# Fitting a helical minibinder to a bacterial DUF5615 protein

The starting design was a 65-residue minibinder with three helices, the second and third of which lay against a bacterial DUF5615 domain-containing protein.

Target sequence, possibly one domain of the full protein: MRFVIDMNLSPAWVDFLREAGHQAQHWSEIGPGDAPDETVLQWASENDHVLVTSDLDFGAMLAGSGRRRPSVVQIRSDLLTPVAIGTMVLAALQKAEPDLDRGALLSIDPGRARMRLLPLPGPELA

Starting binder: SSSSELRREIRELYDELDDEQFDEEFVAAARDSLAFIAELLADPDQERVPRASLRYLRRAIRERR

Binder helix 2 ran along the target from Val83 to Ala91. Helix 3 shared that surface, extended to target Gln94, and also reached the target helix bearing Phe16, Glu19 and Ala20. There, binder Arg55 and Arg59 formed salt bridges with Glu19.

Each step below altered the parent sequence, meaning the best design up to that point. All structures and effects came from computation, and none was measured in an experiment.

## The surface around target Pro82 and Val83

The first step, p.Tyr56His in helix 3, came out behind in the prediction. Tyrosine had rested against target Phe16 and Pro82, and histidine kept those partners, but neighbouring binder Arg55 lost its packing and salt bridge with target Glu19. The smaller, more polar ring may have supported this part of the interface less well.

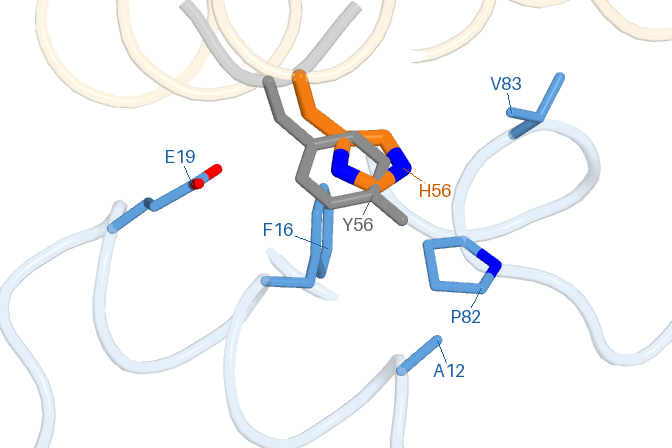
Close-up of p.Tyr56His, with the old side chain gray, the new one orange, and target residues including Phe16, Glu19 and Pro82 blue. Here and below, any dashes link polar atoms that lie close in one sampled model; the discussion ignores those that don't recur across predictions.

With p.Tyr56Leu at the same position, predicted affinity fell sharply. The binder could no longer be placed reliably on the target. Since leucine is hydrophobic, greasiness alone was apparently not enough, and both results suggested that target Phe16 and Pro82 suited a broad aromatic ring. Tyr56 stayed.

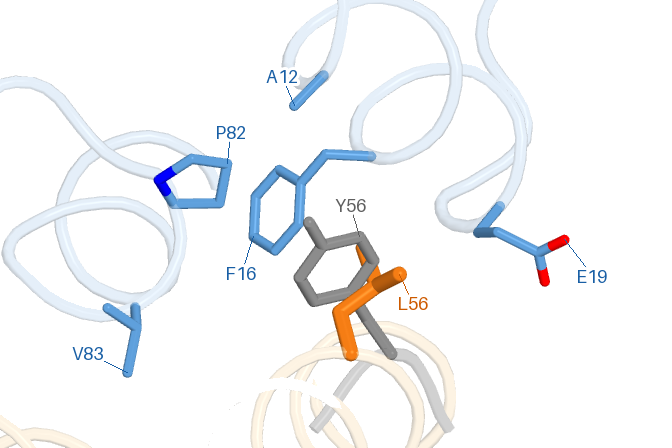
The p.Tyr56Leu substitution beside target Phe16, Glu19 and Pro82.

In helix 2, p.Ala30Arg was predicted to destabilize the complex severely. Alanine had only grazed target Val83, and the variant had no dependable binding arrangement. A long, charged side chain probably fitted poorly beside that nonpolar residue, and the substitution was dropped.

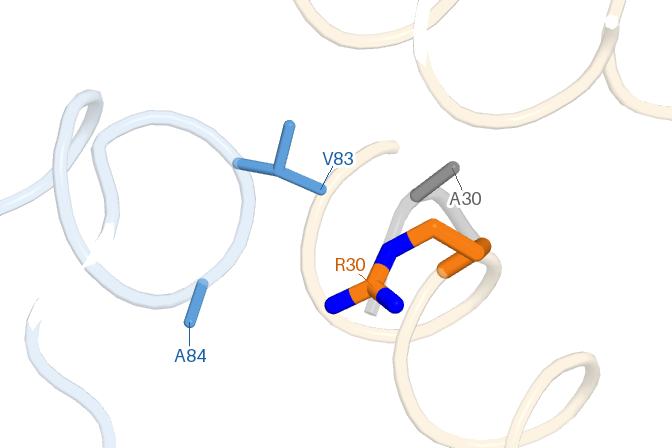
The p.Ala30Arg substitution with target Val83 and Ala84.

## Helix 3 and the edge near target Gln94

The next step, p.Asp45Ser, came out far ahead in the prediction and became the parent sequence. Neither aspartate nor serine held a steady contact with the target, so the contacts did not explain the gain. Removing a negative charge or changing the geometry near the start of helix 3 might have contributed.

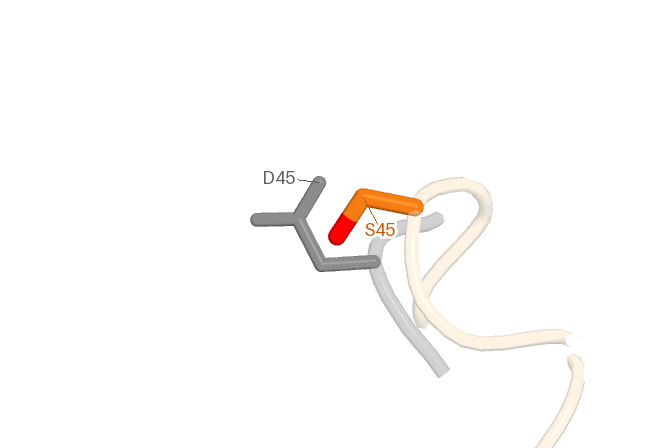
The p.Asp45Ser substitution, with no target residue near enough to be drawn.

When p.Val49Asp and p.Leu57Phe were made together in helix 3, predicted affinity fell steeply. Val49 had nestled against target Leu90, Ala91 and Gln94, and Leu57 against Val83, but the variant could not be positioned with confidence. Burying a carboxylate is usually costly, and phenylalanine may have been too bulky. Their effects could not be separated, and neither was kept.

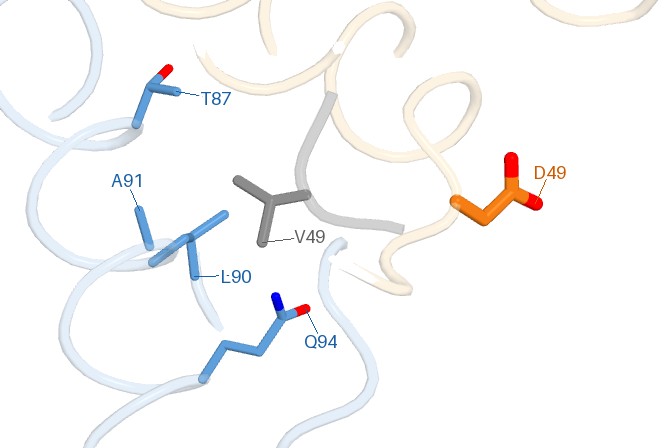
The p.Val49Asp substitution, overlaid on the earlier design's pose, with target Thr87, Leu90, Ala91 and Gln94.

The substitution p.Gln46Met was expected to enhance affinity, and it joined Ser45 in the parent sequence. Glutamine had made a hydrogen bond to target Gln94, whereas methionine lay against both Ala91 and Gln94. The backbone of binder Ser45 picked up a hydrogen bond to Gln94, although binder Val49 lost touch with that residue. The flexible, nonpolar methionine seemed to add packing while still leaving Gln94 a polar partner.

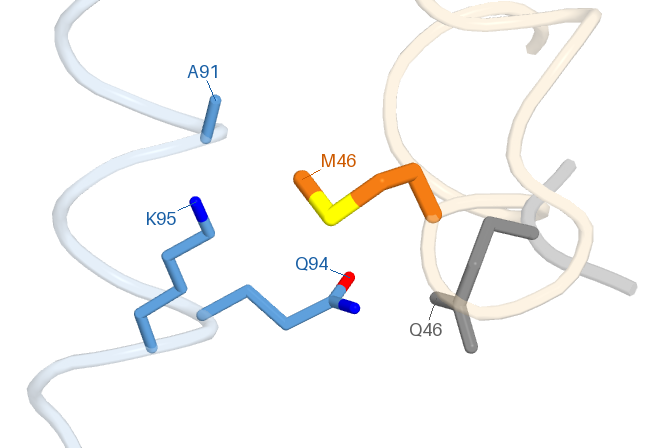
The p.Gln46Met substitution beside target Ala91, Gln94 and Lys95.

## Helix 2 beside target Val83 and Ala84

Back in helix 2, p.Ala30Asn was expected to reduce affinity and was set aside. Like alanine, asparagine only brushed target Val83, but binder Phe26 lost its contact with Val83 and binder Ala29 its contact with Ala84. Taken with the arginine result, this suggested that a larger, polar residue here kept the helix from settling closely.

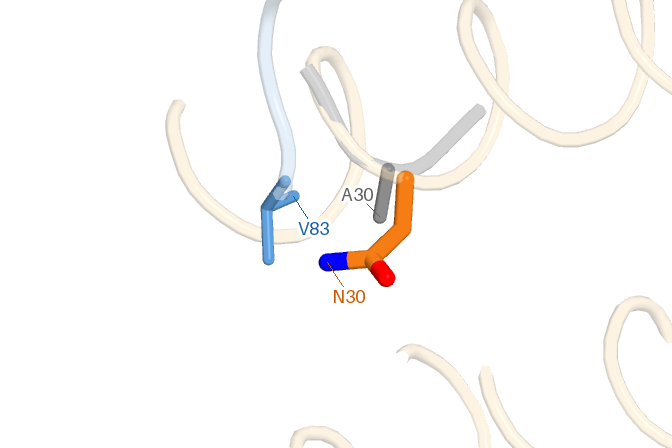
The p.Ala30Asn substitution next to target Val83.

One position earlier, p.Ala29Asp left predicted affinity essentially unchanged, so the parent sequence kept alanine. Aspartate leaned on target Ala84 as alanine had. Its charge could perhaps remain in water at this edge of the interface.

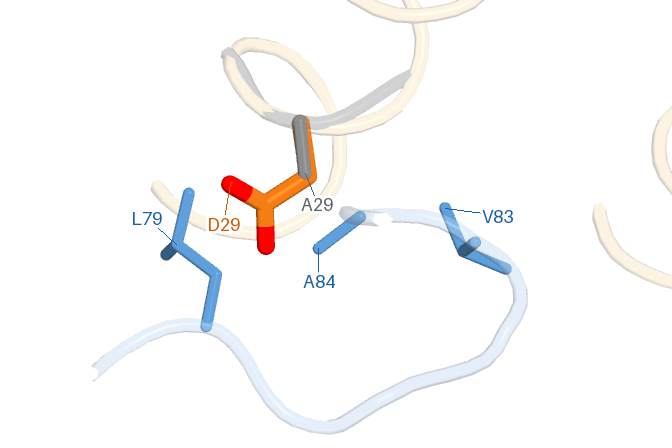
The p.Ala29Asp substitution with target Leu79, Val83 and Ala84.

## Outside the contact surface

In helix 1, p.Tyr14Leu came out about level in the prediction and was not retained. Neither side chain engaged the target consistently, so trading a ring for an aliphatic group had no direct interaction to alter.

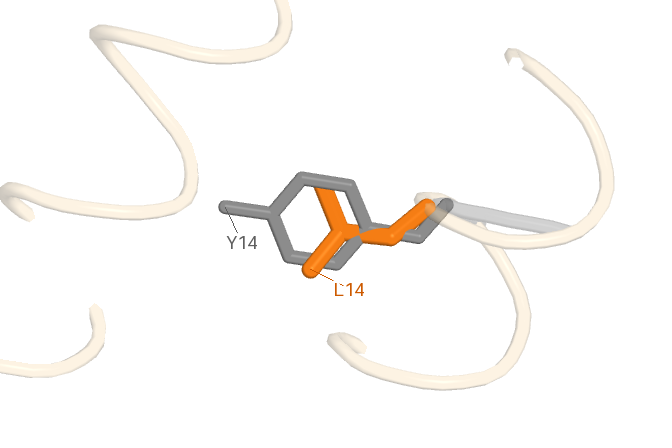
The p.Tyr14Leu substitution, with no target residue within drawing range.

Predicted affinity also held steady with p.Arg48Asn, and the parent sequence stood. Although this position belonged to helix 3, neither residue made a lasting target contact. The positive charge therefore appeared dispensable.

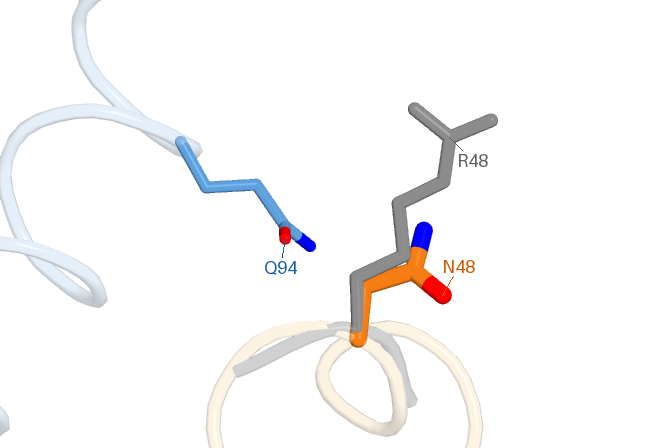
The p.Arg48Asn substitution shown with target Gln94.

## Across the face of helices 2 and 3

A step combining p.Phe26Val and p.Ala52Phe was predicted to destabilize the complex and was not carried forward. In helix 3, Ala52 had touched only target Ala20, while phenylalanine also reached Phe16, Glu19 and Leu90. Binder Ser33 gained a hydrogen bond to the backbone of target Ala84 as well. In helix 2, however, valine lost the contact that Phe26 had made with target Val83. That loss may have outweighed the gains, or the new ring may have crowded its neighbours. Either way, wider contact did not guarantee a better prediction.

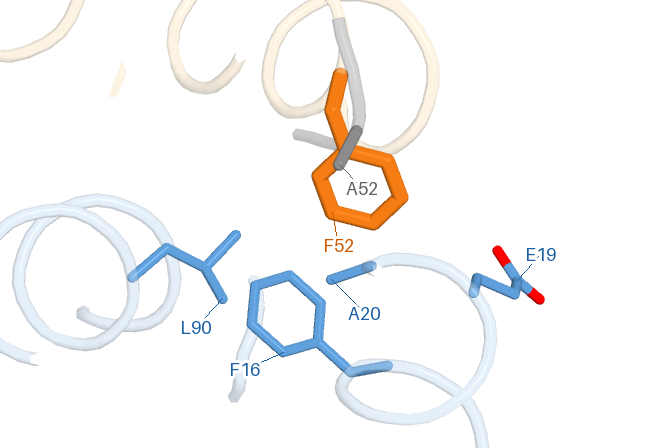
The p.Ala52Phe substitution among target Phe16, Glu19, Ala20 and Leu90.

The pair p.Ser33Trp and p.Ser53Asp came out far behind in the prediction, with no convincing placement on the target. Binder Ser33 had hydrogen-bonded to the backbone of target Val83, and binder Ser53 had both touched and hydrogen-bonded to Thr87. Serine can make such bonds in tight spaces where a bulky ring or a charge would plausibly be unwelcome. Either substitution could have been responsible, and both serines stayed.

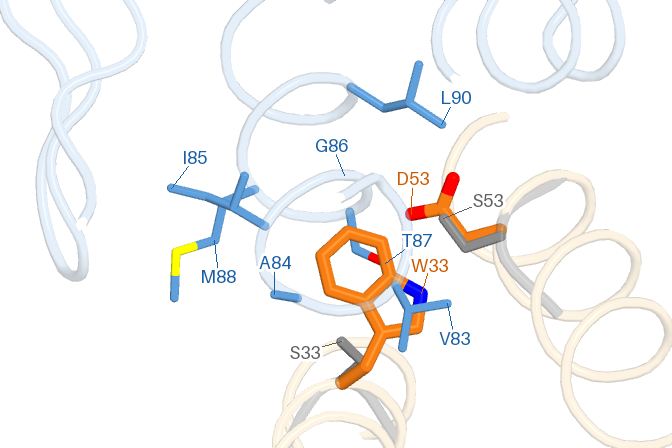
The p.Ser33Trp and p.Ser53Asp substitutions, overlaid on the earlier design's pose, with target residues including Val83, Ala84 and Thr87.

Together, p.Ala30Val and p.Ile37Tyr were expected to reduce affinity greatly, and both were discarded. Ala30 had skimmed target Val83 and Ile37 had rested on Thr87, but no trustworthy complex emerged for the variant. Both substitutions added bulk to helix 2, making crowding a reasonable guess. That agreed with the earlier results at position 30, without establishing valine as the cause.

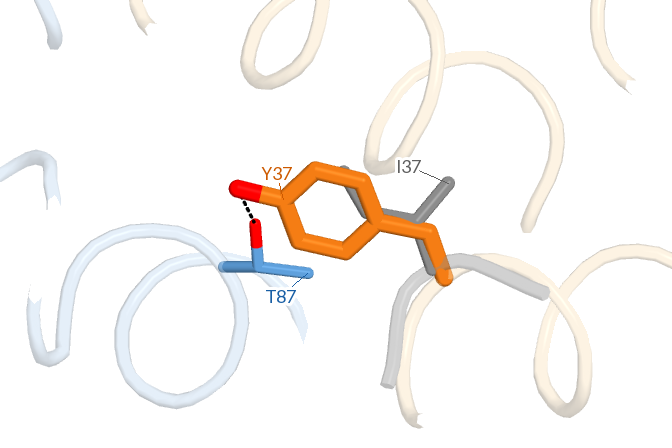
The p.Ile37Tyr substitution beside target Thr87.

## The flanks near target Ala84 and Ala91

Predicted affinity rose when p.Ala29Asp was paired with p.Pro50Val, and both entered the parent sequence. Aspartate preserved the contact with target Ala84, and position 50 had no steady target partner before or after. Next to it, though, binder Val49 regained its contact with target Gln94.

Aspartate alone had made little difference to the same parent sequence, which pointed to valine or to the combination. Proline restricts the backbone and lacks an amide hydrogen, so replacing it may have let helix 3 settle more favorably.

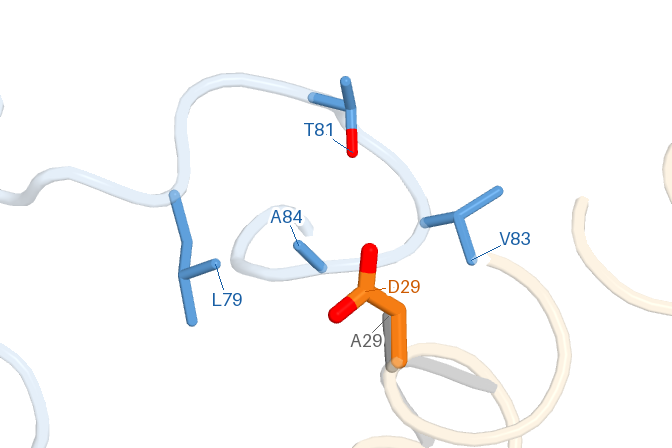
The p.Ala29Asp substitution with target Leu79, Thr81, Val83 and Ala84.

The substitution p.Met46Gly came out behind in the prediction, so methionine remained. In the parent sequence it had spread across target Ala91, Gln94 and Lys95, and glycine kept none of those contacts. Binder Leu40 gained packing against Ala91, apparently without making up the loss. Glycine's flexibility may also have loosened the helix.

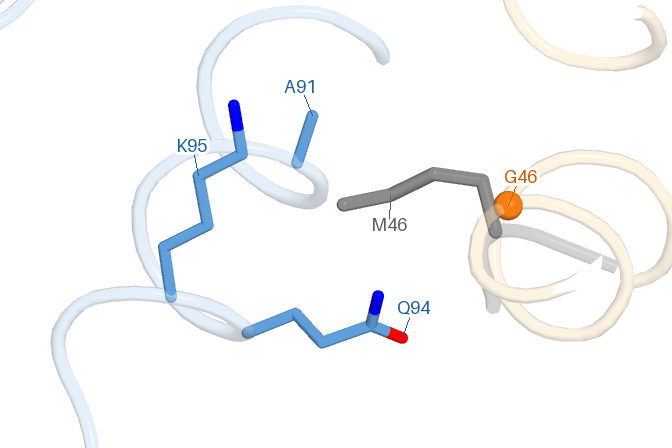
The p.Met46Gly substitution beside target Ala91, Gln94 and Lys95.

With p.Leu40Ala in helix 2, predicted affinity fell, and leucine was retained. It had made only glancing contact with target Thr87 and Ala91. Alanine lost even that, while binder Phe36 picked up contact with Ala91. Leucine may have filled space at the edge of the interface or supported the binder's own packing, doing more than its light contacts implied.

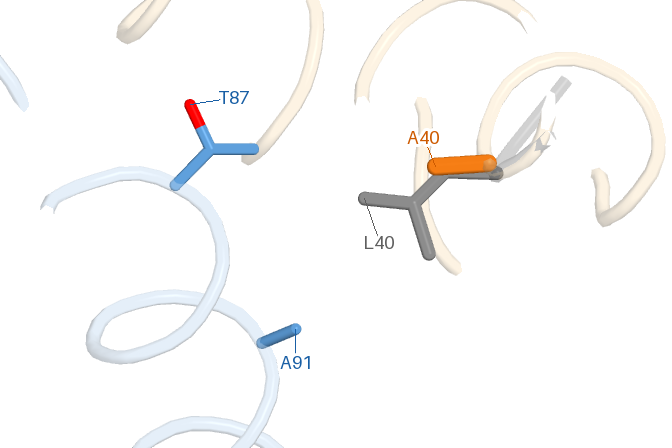
The p.Leu40Ala substitution with target Thr87 and Ala91.

For p.Asp29Ile, the prediction showed no clear change, and Asp29 stayed. Isoleucine extended the contact from target Ala84 to Leu79 and Val83, as suited a branched hydrocarbon beside nonpolar residues. Meanwhile, binder Arg55 lost its salt bridge to target Glu19, and the two effects may have cancelled.

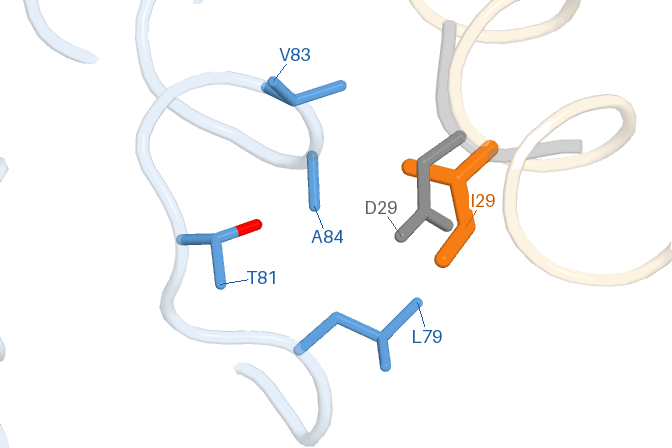
The p.Asp29Ile substitution among target Leu79, Thr81, Val83 and Ala84.

## The whole interface

The best design overall carried p.Ala29Asp, p.Asp45Ser, p.Gln46Met and p.Pro50Val, and came out far ahead of the starting design in the prediction. Its interface was modelled with confidence.

Final binder: SSSSELRREIRELYDELDDEQFDEEFVADARDSLAFIAELLADPSMERVVRASLRYLRRAIRERR

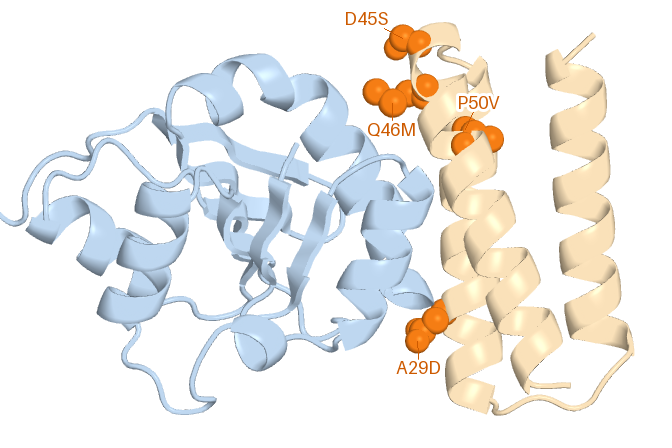
The final complex, with the target pale blue, the binder pale orange, and side chains that differ from the start as orange spheres.

The predictions favored a largely nonpolar binder face along the target helix from Val83 to Lys95. Binder Phe26 and Leu57 covered Val83, Phe36 and Ile37 met Thr87, and Val49 lay against Leu90, Ala91 and Gln94. Among them, the small Ser33 and Ser53 supplied hydrogen bonds, while Arg55 and Arg59 paired with target Glu19. These roles rested on modelled contacts, since those binder positions were changed only in pairs or not at all.

Single substitutions gave firmer guidance. The predictions favored tyrosine's broad ring at binder position 56 against target Phe16 and Pro82, methionine's long nonpolar chain at 46, leucine over alanine at 40, and a small alanine at 30. They also preferred serine to aspartate at 45 and, alongside Asp29, valine to proline at 50, although neither substitution made a steady target contact when introduced. Positions 14, 29 and 48 tolerated what was tried. The changes to avoid, by these predictions, were trimming the side chains at 40, 46 and 56, enlarging position 30, and probably adding bulk or charge to the close-fitting centre over target Val83, Thr87 and Leu90.